# Reshaping a minibinder against a CheW-like domain

The target was a protein containing a CheW-like domain from Hahella, and the sequence may represent only one domain of it.

Target sequence: MVEQTSGQISCLLIPVQGKNLLLPNASIAEIVDYQAPEPVEDGADWFLGYIRWRGLRLPLMSYDKANKSASGAKSTHTRIAVTNTIGDKHKQMPFMAFVTQGLPRLMKVRSEEVSAHEKADLGPMDKMMVKVSGEEAIIPSLEQMELLALQAVSAR

Starting design, a 74-residue helical minibinder: MTEEEKKELRDYLENDPIGRYQQLLYVAYFVAKDRLENSGSEREREHARELLKRVEKEIDWDAYRLYRRLKEEE

This is the structural model for those sequences.
């Protein structure tokens, strides 16, 4: 067994439709107020368009639509999460963003507080289900989200 | 590393919740370092410095060294 240091990782618990995403805080450059995107024509339904952030123009995606989530009640606390991209093409697209369905919560997560949970009905953007201090959350596939966003911006 | 040790490390980094997040930190660390060393944009370098500071304090450096050895052997 590989012996790893059990420690704390600062994470954000990020509401999306019907579930919470668990991400390391380091993956998120900033949480900002919702901004109506500059629309695009003939894009996939999850590609909402472009937003401006710190002088940059970056793609905004709907996690819920990319994940094929059923339509739900409209959130009154919609935000935008700007992520640091980590894929092979990070120089082409250093940042991207997705819509949240509520206010993210910062939490420190210890190894003993997180366990893999029995696989649920995962959507295409969901990597795995976990349980954090008794609360269920989804670890998303940042790689898949980045791939979709890169494909969308490259088609333009 | 033996083939069994490599398999165990891959499984941990890809499928264990904590291991996956360590791997994300390792990748983010590499990305931040690359941007600092190779970007001509001060804006990108500033963002990379912010990312580097946040990541460095949470990386398990002994596990990171094993990860780098695994990547070198692949």
């Amino acid at each position: 067994m590989v012996e790893q240091t059990s420690g704390q990782i600062s994470c954000l618990l990020i509401p999306v439709q019907g579930k919470n995403l668990l991400l390391p805080n380091a993956s998120i450059a900033e949480i900002v107020d919702y901004q109506a995107p500059e629309p695009v024509e003939d894009g996939a339904d999850w590609f909402l368009g472009y937003i401006r952030w710190r002088g940059l123009r970056l793609p905004l995606m709907s996690y819920d639509k990319a994940n094929k989530s059923a339509s739900g009640a409209k959130s009154t606390h919609t935000r935008i999460a700007v992520t640091n991209t980590i894929g092979d093409k990070h120089k082409q697209m250093p940042f991207m963003a997705f819509v949240t369905q509520g206010l993210p919560r910062l939490m420190k997560v210890r190894s003993e507080e997180v366990s893999a949970h029995e696989k649920a009905d995962l959507g295409p953007m969901d990597k795995m289900m976990v349980k954090v201090s008794g609360e269920e959350a989804i670890i998303p596939s940042l790689e898949q989200m980045e791939l979709l966003a890169l494909q969308a911006v490259s088609a333009r | 590393m033996t083939e069994e040790e490599k398999k165990e490390l891959r499984d941990y980094l890809e499928n264990d919740p904590i291991g996956r997040y360590q791997q994300l930190l390792y990748v983010a660390y590499f990305v931040a370092k690359d941007r600092l060393e190779n970007s001509g944009s001060e804006r990108e370098r500033e963002h990379a410095r912010e990312l580097l500071k946040r990541v460095e304090k949470e990386i398990d450096w002994d596990a990171y060294r094993l990860y780098r050895r695994l990547k070198e052997e692949e």

All structures were computed, and every effect described here reflects how a predicted interface was rated rather than any measurement.

The binder lay against the target through its second and third helices. On helix 2, Pro17 sat on the target's Val114, Ala116, Met128 and Val130, while Tyr21 and Leu24 covered a nonpolar patch around target Pro24. Binder Arg20 and Asp34 formed salt bridges with target Glu143 and Lys91, respectively. On helix 3, Leu51 rested on target Ala26 and Asn84, and Arg54 and Glu58 supplied hydrogen bonds.

## Round 1

Changing asparagine 15 to tyrosine, in helix 1, lowered predicted affinity. Asn15 had only grazed target Met128, and the variant could not be placed reliably on the target. So marginal a contact did not explain the loss.

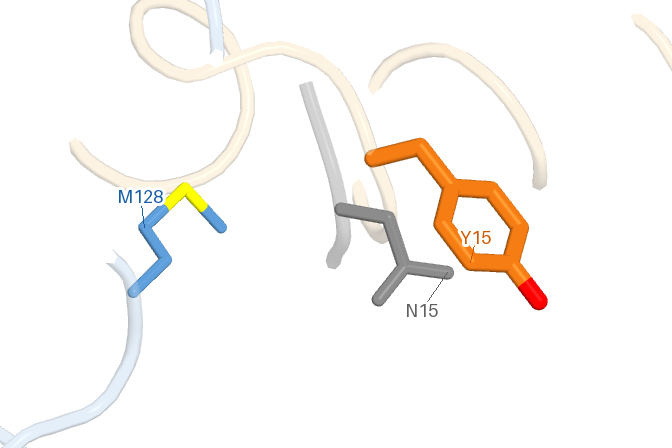
Asparagine 15 to tyrosine, overlaid on the earlier pose near target Met128, with the old side chain gray, the new one orange and the target blue. Throughout, dashed lines are the polar contacts of just the one model drawn; some don't hold up in repeat predictions, and the text doesn't count them.

## Round 2

Proline 17 to tryptophan, valine 31 to leucine and histidine 47 to valine together gave a large predicted loss. Pro17 had fitted closely against nonpolar side chains, Val31 had touched target His90, and His47 had met target Trp53 and Phe95. No dependable pose remained. Tryptophan may have been too bulky for the proline's site, but its effect was not isolated.

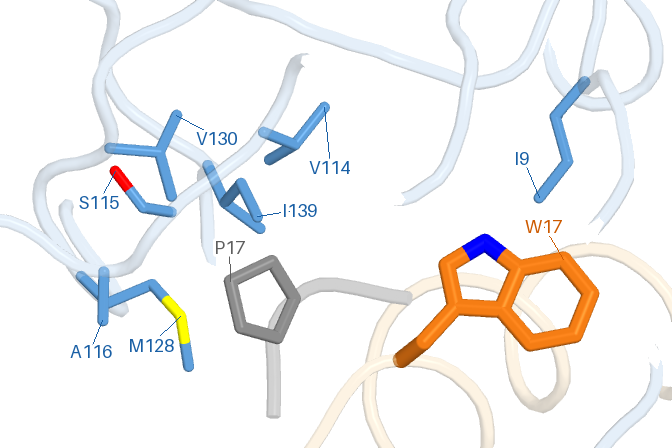
Proline 17 to tryptophan, overlaid on the earlier pose among target Val114, Ala116, Met128 and Val130.

## Round 3

Histidine 47 to asparagine left predicted affinity about the same. The smaller side chain on helix 3 kept its contact with target Phe95 and lost Trp53, suggesting that the latter contributed little. The replacement was not kept.

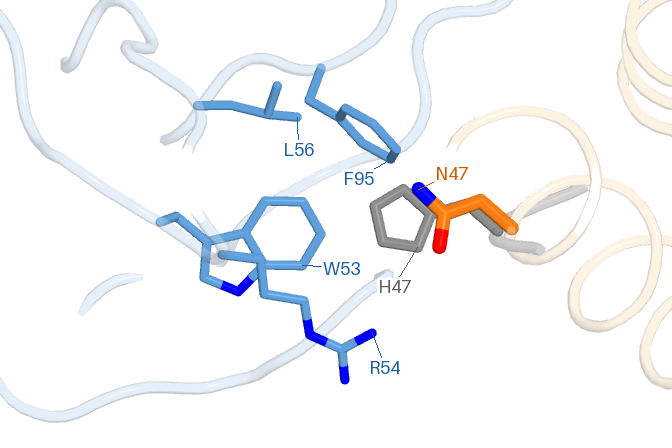
Histidine 47 to asparagine beside target Trp53 and Phe95.

## Round 4

Tyrosine 12 to phenylalanine with alanine 28 to valine made no appreciable difference to the modelled interface. Position 12, in helix 1, had no lasting target contact in either form. Val28, in helix 2, just reached target Ala26, Ser27 and Ile86 without settling against them. Neither replacement was retained.

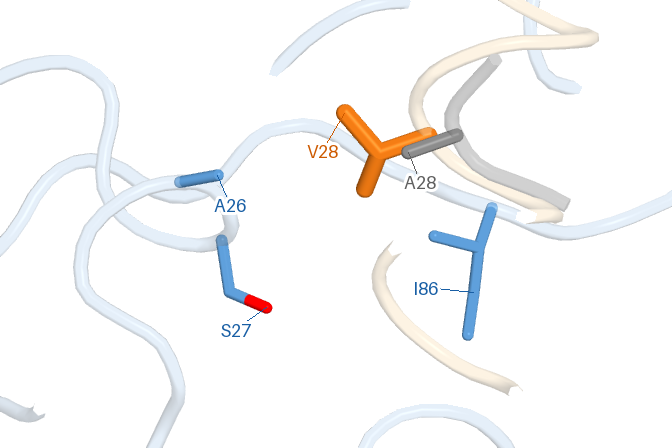
Alanine 28 to valine near target Ala26, Ser27 and Ile86.

## Round 5

With tyrosine 21 to arginine, predicted affinity fell sharply. The tyrosine had lain against target Ile9, Cys11 and Pro24, whereas the variant had no well-defined binding position. This nonpolar patch probably offered nothing to offset the cost of burying a charge.

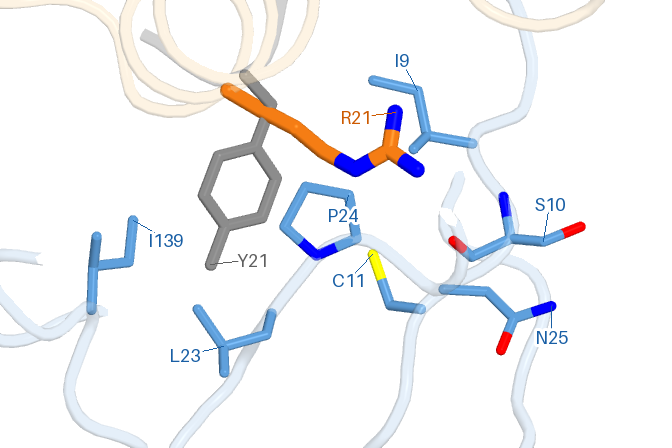
Tyrosine 21 to arginine, superimposed on the earlier pose by target Ile9, Cys11 and Pro24.

## Round 6

Pairing tyrosine 21 to arginine with valine 31 to isoleucine produced a far poorer predicted binder. Its placement was again uncertain. Arginine alone had been enough to do this, so the round said little about isoleucine beside target His90.

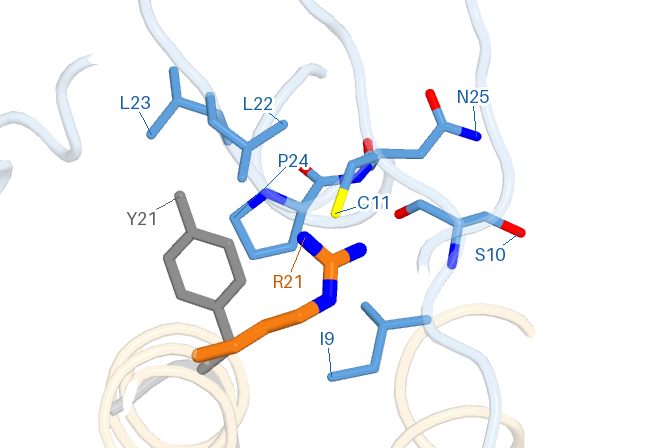
Tyrosine 21 to arginine, overlaid on the earlier pose near target Ile9, Cys11, Leu22 and Pro24.

## Round 7

Tyrosine 12 to isoleucine, aspartate 34 to alanine and aspartate 60 to proline were together expected to reduce affinity. Ala34 gave up the salt bridge to target Lys91 and only brushed His90. Binder position 12 stayed out of contact, and loop position 60 lost a faint touch on target Gln4. The missing salt bridge or proline's backbone constraint could have contributed, but the effects were not separable.

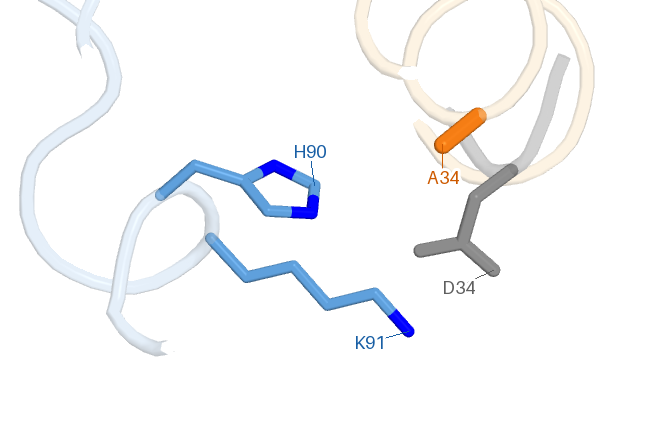
Aspartate 34 to alanine beside target His90 and Lys91.

## Round 8

After alanine 28 to tyrosine, valine 31 to phenylalanine and glutamate 58 to leucine, the modelled interface deteriorated severely. No trustworthy pose emerged. Two new rings may have crowded the face of helix 2, and a leucine side chain could not reproduce the hydrogen bonds from Glu58 to target Ser10.

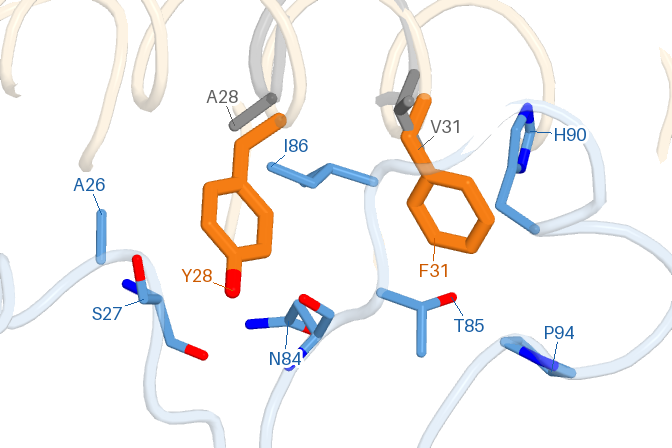
Alanine 28 to tyrosine and valine 31 to phenylalanine, superimposed on the earlier pose near target Ala26, Asn84, Ile86 and His90.

## Round 9

Tyrosine 21 to leucine with valine 31 to methionine brought a large predicted gain. Leu21 kept target Cys11 and Pro24 and exchanged Ile9 for Ile139, while binder Gln22 and Leu25 took over the contact with Ile9. Met31 only skimmed target Asn84 and His90. The smaller leucine may have let helix 2 seat more closely, although neither replacement was tested alone. Both entered the best design so far.

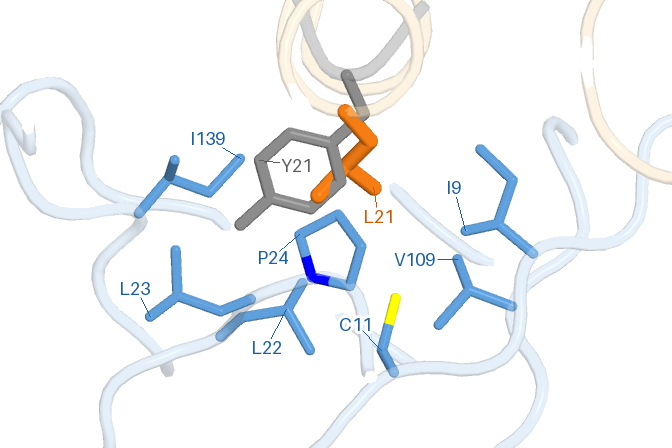
Tyrosine 21 to leucine among target Ile9, Cys11, Pro24 and Ile139.

## Round 10

Arginine 20 to leucine, leucine 21 to threonine and leucine 24 to alanine caused a steep fall in predicted affinity. Leu20 lay against target Lys127, Met128 and Ile139 but had no salt bridge to Glu143. Thr21 lost target Cys11 and Ile139, leaving it, like Ala24, with Pro24 alone. Reduced nonpolar bulk at the centre of the interface was a plausible cause.

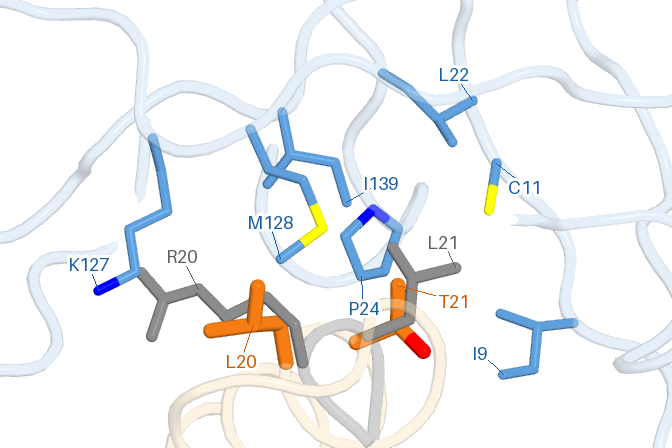
Arginine 20 to leucine and leucine 21 to threonine near target Cys11, Pro24, Met128 and Ile139.

## Round 11

Leucine 24 to tyrosine, arginine 43 to glutamate and arginine 49 to glutamate yielded a better predicted binder. Where Leu24 had met only target Pro24, Tyr24 also covered Leu23 and Leu142 and hydrogen bonded to Glu143 and the backbone of Pro140 and Leu142. A ring tipped with a hydroxyl appeared to suit this mixed surface. On helix 3, Glu43 gained a salt bridge to target Arg54, while position 49 remained out of contact. All three were carried forward, with their separate contributions unresolved.

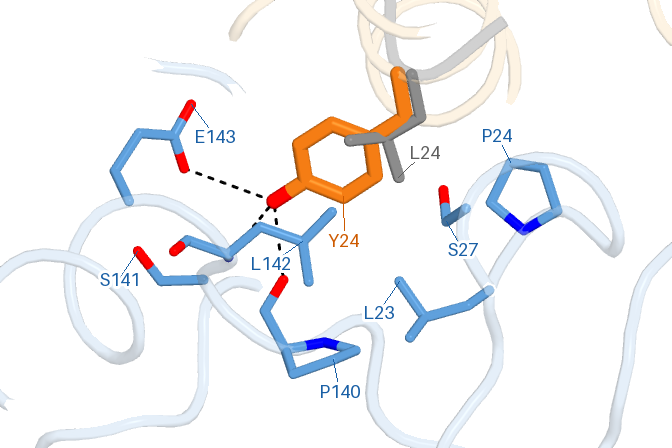
Leucine 24 to tyrosine beside target Leu23, Pro24, Pro140, Leu142 and Glu143.

## Round 12

Alanine 28 to leucine raised predicted affinity. Alanine had by now come to rest on target Ala26, and leucine extended that contact to Ser27 and Ile86. It probably filled space that the shorter valine had only approached in round 4, though in a different background. Leu28 joined the best design so far.

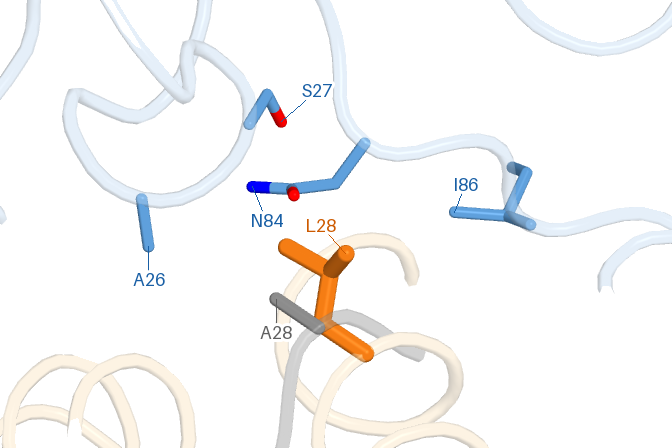
Alanine 28 to leucine near target Ala26, Ser27, Asn84 and Ile86.

## Round 13

Leucine 21 to arginine with tyrosine 24 to leucine was expected to reduce affinity greatly. The variant found no reliable seat. Arginine again brought a charge to the nonpolar site around target Pro24 and Ile139, and Leu24 lacked the hydroxyl for bonding to the target backbone. Both probably mattered.

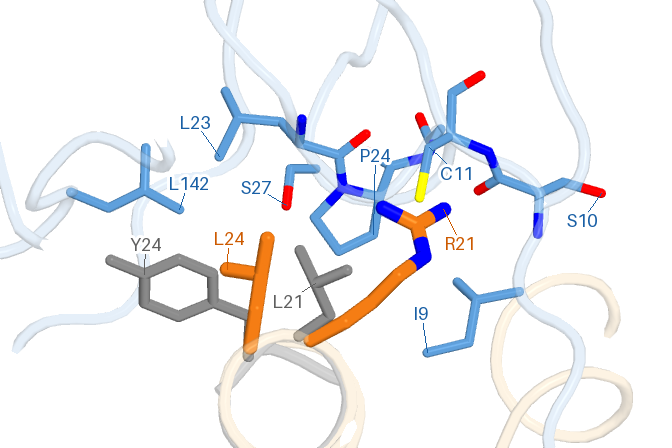
Leucine 21 to arginine and tyrosine 24 to leucine, overlaid on the earlier pose by target Cys11, Pro24 and Leu142.

## Round 14

Leucine 21 to phenylalanine, tyrosine 24 to phenylalanine, asparagine 38 to alanine and arginine 54 to isoleucine gave a heavy predicted loss. The set enlarged position 21, removed the Tyr24 hydroxyl and discarded the binder arginine that had hydrogen bonded to target Asn25 and Ile28. Asn38 had scarcely reached target Lys91. With no credible pose and no isolated replacement, the cause stayed open.

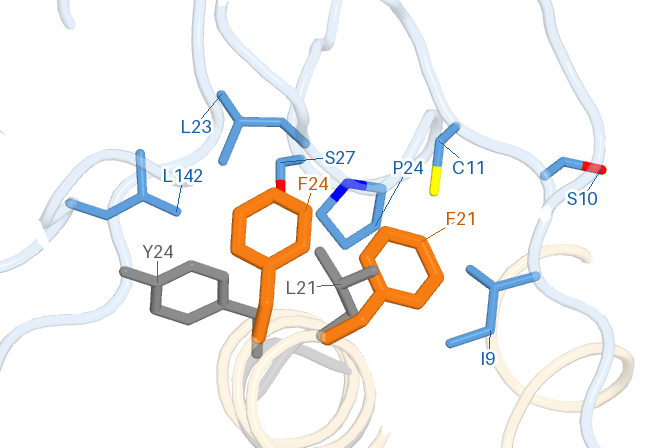
Leucine 21 and tyrosine 24 each to phenylalanine, superimposed on the earlier pose near target Cys11, Leu23, Pro24 and Leu142.

## Round 15

With arginine 20 to valine, valine 27 to glycine, aspartate 34 to serine and valine 55 to leucine, the modelled interface improved. Val20 kept contact with target Lys127, Met128 and Ile139, losing the Glu143 salt bridge but also removing a positive charge next to Lys127. Gly27, Ser34 and Leu55 made only glancing contacts, and the bridge to target Lys91 was gone. Meanwhile binder Leu28, Met31 and Arg35 all engaged target Asn84. Relieved repulsion or a resettling of helix 2 may have outweighed the lost bridges. All four replacements were kept.

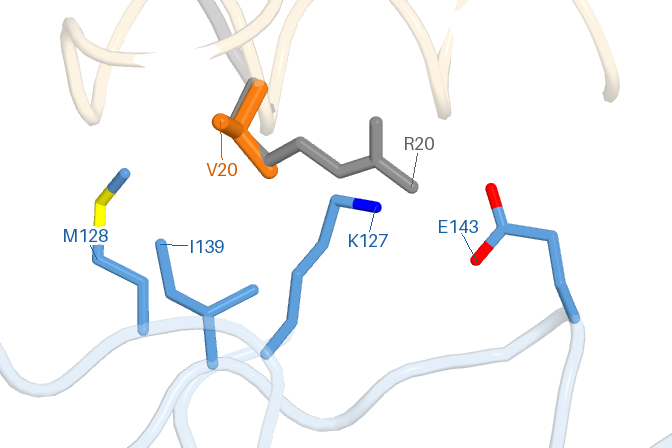
Arginine 20 to valine among target Lys127, Met128, Ile139 and Glu143.

## Round 16

Glycine 27 to methionine left predicted affinity essentially unchanged. Met27 and Tyr24 gained contact with target Ile86, while binder Leu28 lost target Asn84, possibly an even trade. Glycine stayed in the best design so far.

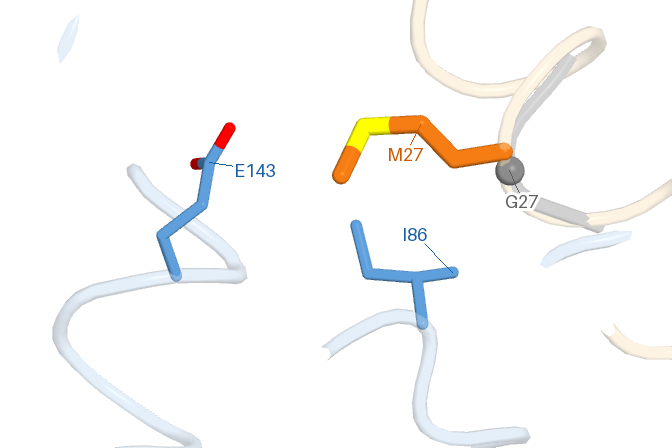
Glycine 27 to methionine near target Ile86 and Glu143.

## Round 17

Leucine 25 to phenylalanine with arginine 35 to lysine made a poorer predicted binder. Despite its size, Phe25 met target Ile9 and Pro24 more loosely than leucine had. Lys35 preserved the charge but lost the hydrogen bonds to target Asn84 and the Pro94 backbone, which probably needed arginine's reach and multiple donors. Either change could have caused the loss, and neither was kept.

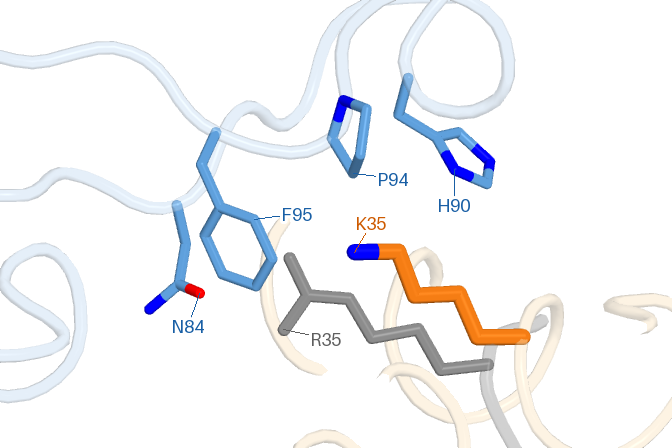
Arginine 35 to lysine beside target Asn84, His90, Pro94 and Phe95.

## The resulting design

The overall best design came from round 15 and also carried the replacements of rounds 9, 11 and 12. It was a far better predicted binder than the start, with a confidently modelled interface.

Final sequence: MTEEEKKELRDYLENDPIGVLQQYLYGLYFMAKSRLENSGSEEEREHAEELLKRLEKEIDWDAYRLYRRLKEEE

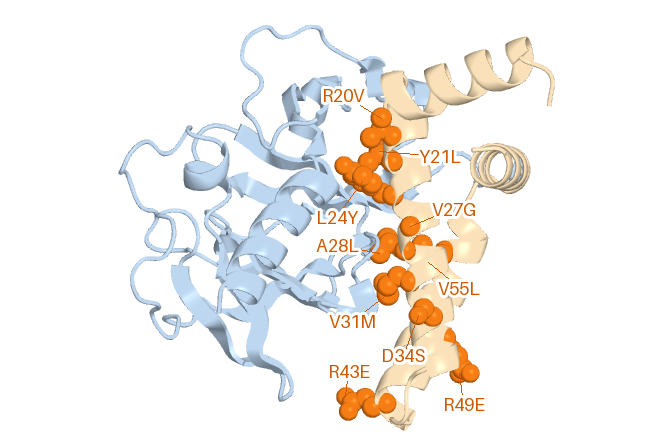
The whole final complex, with the target pale blue, the binder pale orange and side chains that differ from the start as orange spheres.

## What the predictions favored

The predictions favored a largely nonpolar face on binder helix 2. Pro17 and Ile18 covered the region around target Val114, Leu21 and Leu25 met target Pro24, and Leu28 filled the space by target Ala26 and Ile86. Leu28 was the only gain shown by a single replacement. Uncharged Val20 beside target Lys127 and Met31 against target Asn84 and His90 both arrived in favorable combinations.

The favored polar groups reached the target backbone: Tyr24 to Pro140 and Leu142, Arg35 to Pro94, and Glu58 to Ser10. Binder Glu43 paired with target Arg54, whereas the starting salt bridges from positions 20 and 34 proved dispensable in the final background.

The clearest thing to avoid was arginine at binder position 21. With less certainty, since the changes came in groups, the predictions also disfavored large rings at 17, 25, 28 and 31, small side chains at 21 and 24, and removal of the hydrogen-bonding groups at 24, 35 and 58.